Engineer: The target is the YjbR protein from the Terrabacteria group: MGATYDAAQAAAALELLRGLCLALPRVTERPSHGGPAFFADPRCFAMFLDDHHGDGRLALWCAAPDGVQAELVVLEPDRFFRPPYVGHRGWLGVRLDQVERDELAAVVLDAYRCTVSARGRRELDARTSQQRRGPSAQPGRTG

The starting antibody Fv, with VH and VL each numbered sequentially, is: VH: QVQLVQSGAEVKKPGASVKVSCKASGYTKIADTIHWVRQAPGQGLEWMGYIFNYIGRTKYNEKFRGKATMTSDTSASTAYMELSSLRSDDTAVYYCARNKHGSLSLDYWGQGTTVTVSS VL: DIVMTQSPSTLSASVGDRVTITCKASQDIGTKVAWYQQKPGKAPKLLISDASTLQSGVPSRFSGSGSGTEFTLTISSLQPDDFATYFCQQHLELPRTFGQGTKLEIK

Analyst: Every structure and outcome here is predicted, and none is measured.

Engineer: What does VH G102R/S103D do to predicted affinity?

Analyst: Predicted affinity falls. In CDR-H3, G102 grazes target A70 and V74, and S103 grazes V74. With both charged, the antibody has no reliable placement. Charges may suit this nonpolar patch poorly, though the changes aren't separated.

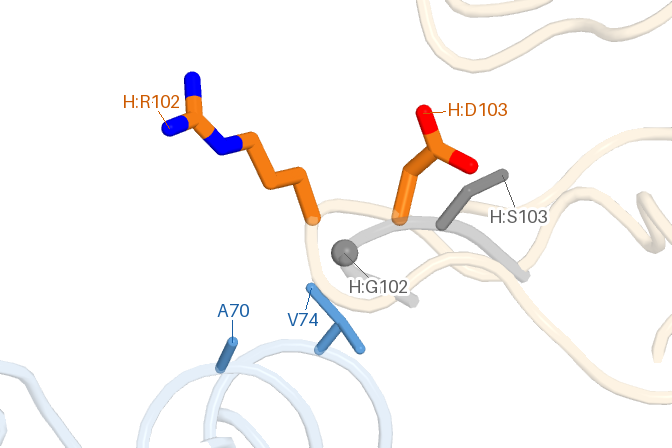
VH G102R/S103D near target A70 and V74, with old side chains gray, new ones orange and target residues blue. In every panel, a dashed line is a polar contact in that particular model; only those that persist from model to model count as bonds in the text.

Engineer: Does VH G56K hold the target more firmly than the starting design?

Analyst: No, about as firmly in the prediction. Neither residue makes a lasting contact from this CDR-H2 position. The pose shifts and VH I55 leaves target A106, with no evident cost. The start remains the working design.

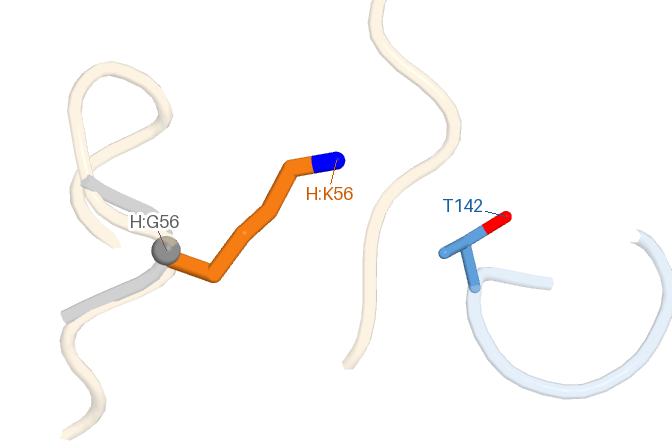
VH G56K, shown with target T142.

Engineer: Does binding survive VH Y50N/Y54F intact?

Analyst: No, predicted binding weakens. In CDR-H2, Y50 rests on target L75 and hydrogen-bonds to E76, while Y54 lies against target P65, V68, L72 and D110. The variant gives up a ring at 50 and a hydroxyl at 54. Either loss could matter, and its pose is uncertain.

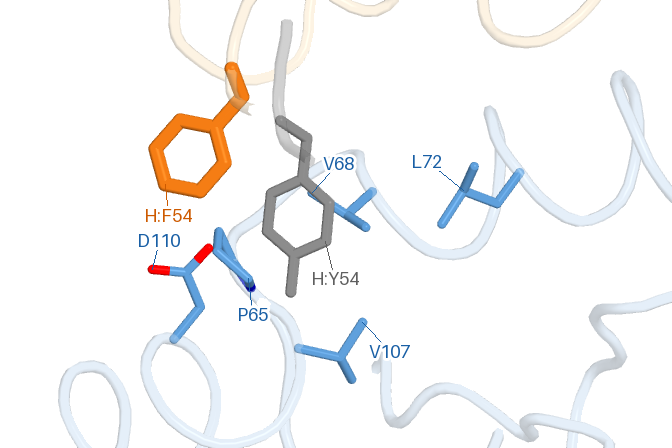
VH Y54F overlaid on the earlier pose, with target P65, V68, L72, V107 and D110.

Engineer: Is VH G102I expected to increase affinity?

Analyst: No, a decrease is expected. Glycine's light touch on target A70 and V74 gives way to an unsettled pose. Since a nonpolar replacement also fares badly, this position may need glycine's small size or backbone freedom.

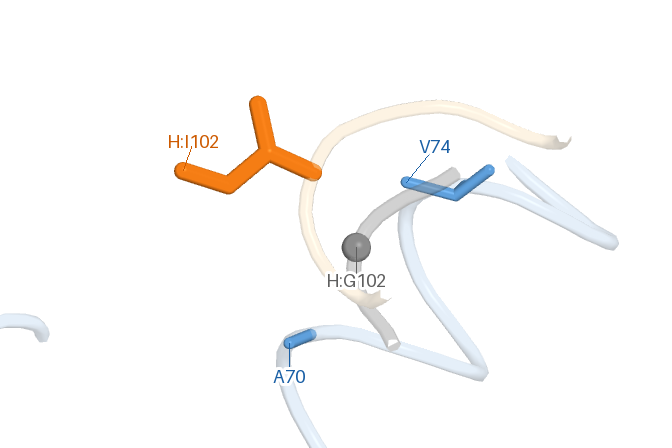
VH G102I beside target A70 and V74.

Engineer: Is binding preserved, improved or reduced following VH T33R/R57E?

Analyst: Reduced, by prediction. T33 in CDR-H1 sits against target L75, and R57 in CDR-H2 forms salt bridges with target E76 and E103. No dependable pose emerges. Glutamate would plausibly repel those acids, and arginine at 33 may crowd L75.

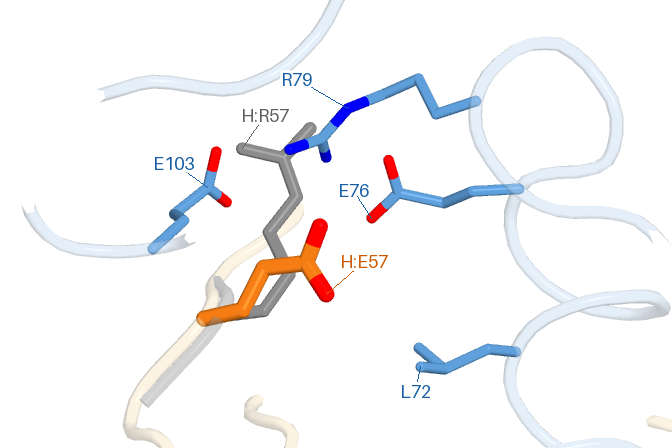
VH R57E overlaid on the earlier pose, with target L72, E76, R79 and E103.

Engineer: After VH H101Y, how well does the antibody bind?

Analyst: About as well as before, the prediction suggests. Both rings only brush target E71 from CDR-H3, which may be why the swap matters little. The working design keeps histidine.

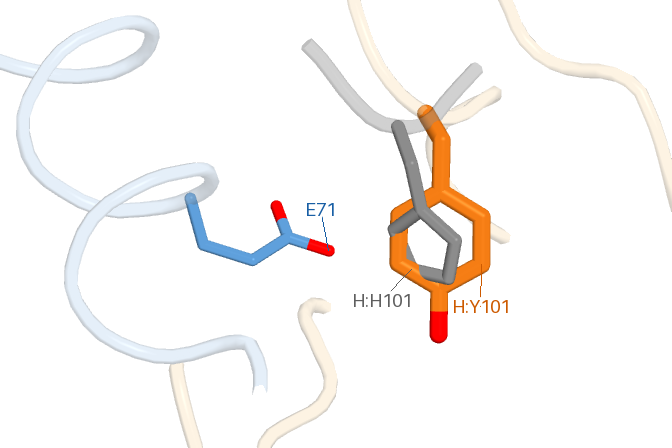
VH H101Y next to target E71.

Engineer: Describe how predicted affinity responds to VH I55L.

Analyst: It rises. Isoleucine in CDR-H2 contacts target A106, whereas leucine reaches V107 too. Moving the branch farther from the backbone seems to fit this nonpolar stretch of helix better. This variant becomes the working design.

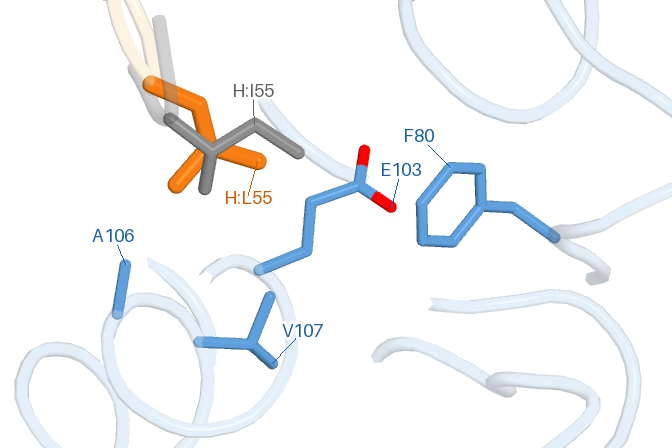
VH I55L with target F80, E103, A106 and V107.

Engineer: Does VH N99E/S103P leave the target more firmly bound?

Analyst: No, far less firmly, as modelled. N99 in CDR-H3 lies against target E71 and hydrogen-bonds to it, while VH S103 skims V74. The variant can't be placed with confidence. Glutamate would replace a hydrogen-bond donor with a like charge beside E71, and proline may distort the loop.

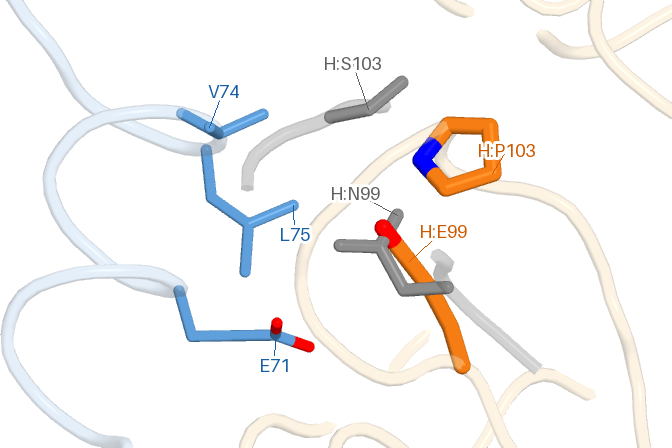
VH N99E/S103P with target E71, V74 and L75.

Engineer: Does binding come through VH F52Y intact?

Analyst: No, it is predicted to weaken. Either CDR-H2 ring lies against target E71, L72 and L75. VH T33 gains packing and a backbone hydrogen bond with E71, while VH A31 loses target G67. Those contacts don't clearly explain the decline.

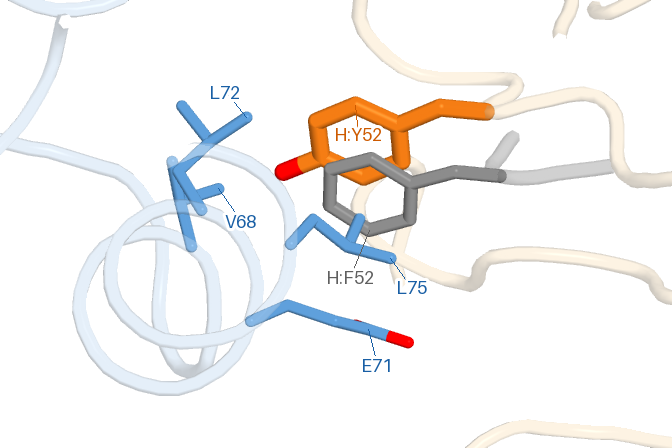
VH F52Y among target V68, E71, L72 and L75.

Engineer: Should we expect higher affinity from VH F52V?

Analyst: No, lower affinity is expected. Valine loses target E71 and scarcely reaches L72 and L75. Taken with tyrosine, this suggests the site prefers a large ring without a polar tip.

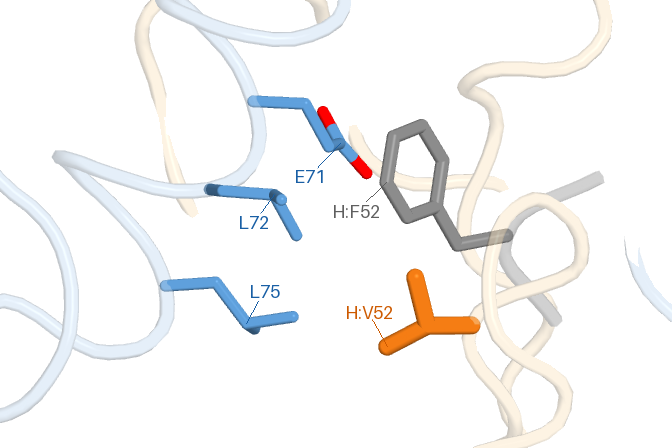
VH F52V with target E71, L72 and L75.

Engineer: Does VH T33W/N99K preserve, improve or reduce binding?

Analyst: It greatly reduces predicted binding. The original side chains meet target L75 and E71 respectively, and their replacements yield no trustworthy pose. Lysine could complement E71 in charge, so crowding is a plausible cause, though neither change can be singled out.

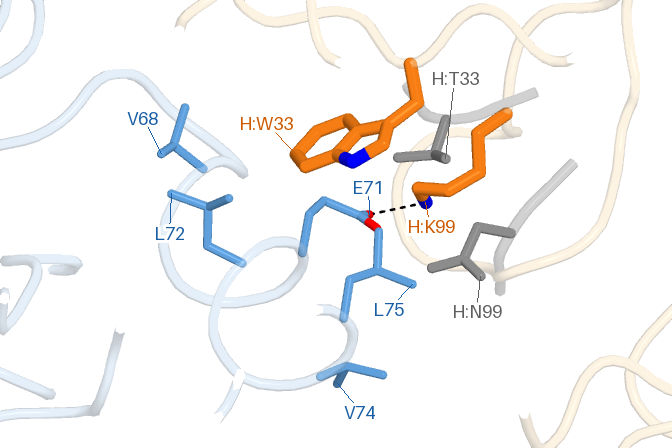
VH T33W/N99K with target V68, E71, L72, V74 and L75.

Engineer: How well does the antibody bind after VH Y50V/L104F?

Analyst: Much less well, by prediction. Y50 contacts target L75, and L104 in CDR-H3 covers V74 and L75. The new arrangement is uncertain. Both replacements are hydrophobic, so shape probably matters here: valine may leave a gap, and phenylalanine may not fit.

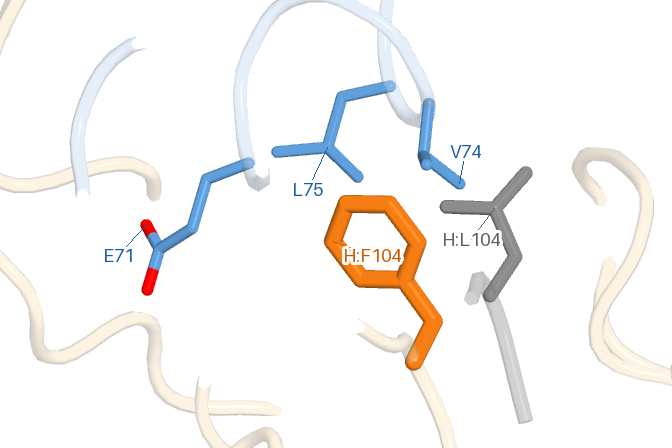
VH L104F near target E71, V74 and L75.

Engineer: What happens to predicted affinity with VH Y54S/S103F?

Analyst: It falls sharply. In the working design, Y54 spans target P65, V68, L72 and D110, hydrogen-bonding to D110, while S103 only grazes target V74. The variant finds no convincing placement. Serine is probably too short to replace the ring, and bulk at 103 may add strain.

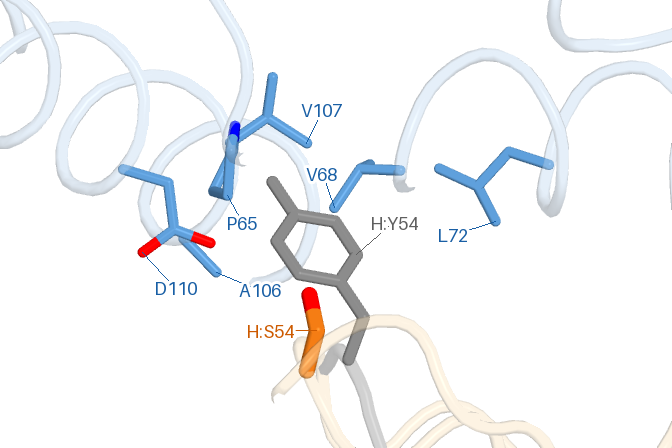
VH Y54S with target P65, V68, L72 and D110.

Engineer: Does VH S105V with VL R96I grip the target more firmly than the working design?

Analyst: Yes, far more firmly in the prediction, and both changes are kept. Neither position, in CDR-H3 and CDR-L3 respectively, steadily touches the target before or after. Elsewhere, VH I30 gains packing with target P65, VH R57 meets F80, and VH H101 hydrogen-bonds to the G67 backbone, while VH L104 loses L75. The benefit looks indirect, perhaps through better-supported loops, and can't be assigned to either change alone.

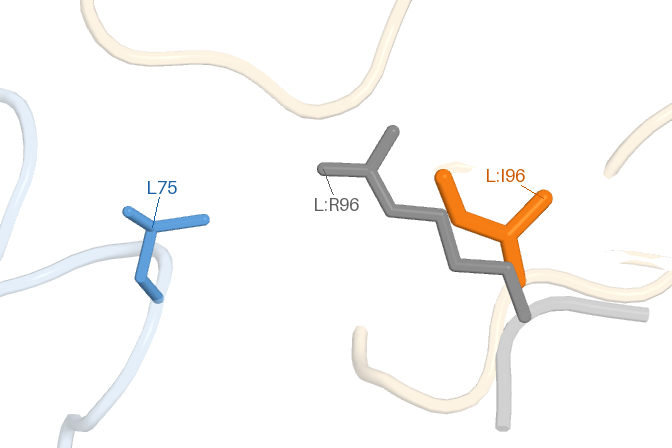
VL R96I, shown with target L75.

Engineer: Does binding stay intact with VH K29S/L55R?

Analyst: Yes, and it is predicted to improve, so both changes carry forward. Position 29 in CDR-H1 has no stable contact either way. R55 keeps target A106 and trades V107 packing for a salt bridge with D110. VH Y54 regains its hydrogen bond to D110, while VH I30 and A31 lose target P65 and V68 respectively. The charge pairing is a likely contributor, but K29S may also play a part.

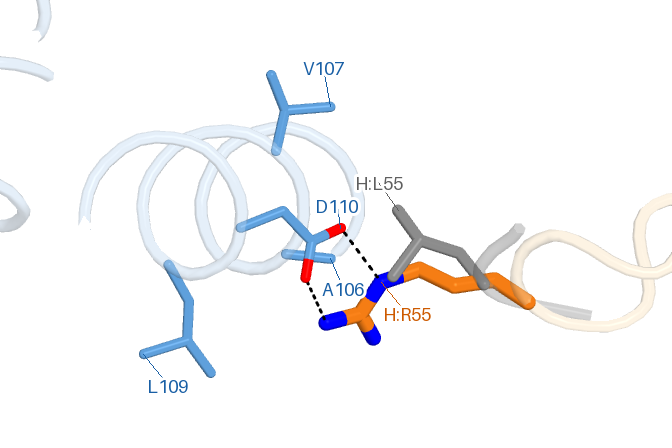
VH L55R with target A106, V107, L109 and D110.

Engineer: Which design is best overall?

Analyst: The one carrying VH K29S/I55R/S105V and VL R96I. It is predicted to bind far better than the start, with a confidently modelled interface: VH: QVQLVQSGAEVKKPGASVKVSCKASGYTSIADTIHWVRQAPGQGLEWMGYIFNYRGRTKYNEKFRGKATMTSDTSASTAYMELSSLRSDDTAVYYCARNKHGSLVLDYWGQGTTVTVSS VL: DIVMTQSPSTLSASVGDRVTITCKASQDIGTKVAWYQQKPGKAPKLLISDASTLQSGVPSRFSGSGSGTEFTLTISSLQPDDFATYFCQQHLELPITFGQGTKLEIK

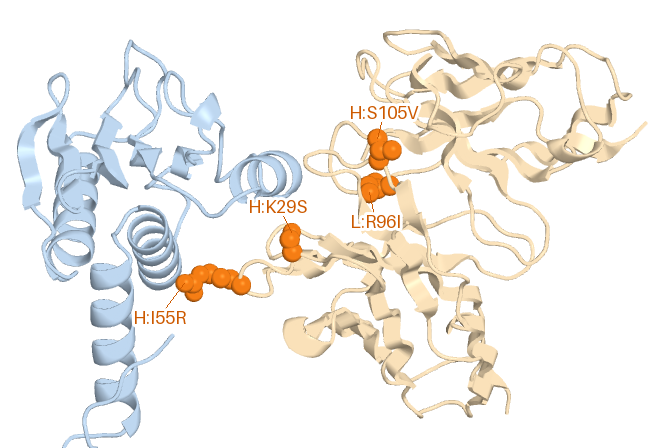
The final complex, with the target pale blue, the antibody pale orange and side chains that differ from the start as orange spheres.

Engineer: What does this target want from a binder?

Analyst: The predictions favor close nonpolar cover over target V68, L72, V74 and L75. That comes from phenylalanine at VH 52, tyrosines at VH 50 and 54, and leucines at VH 104 and VL 94.

They also favor partners for the surrounding acids. Compact, polar VH T33 and N99 hydrogen-bond to target E71, VH R57 pairs with E76 and E103, and VH R55 and Y54 engage D110. Away from direct contact, nonpolar VH V105 and VL I96 are favored as a pair.

They argue against replacing VH G102 with anything bulky, and against shrinking VH F52 or giving it a hydroxyl. Less certainly, because the changes come in pairs, they disfavor acids at VH 57 or 99, extra bulk at VH 33 or 104, and losing the tyrosines at VH 50 and 54.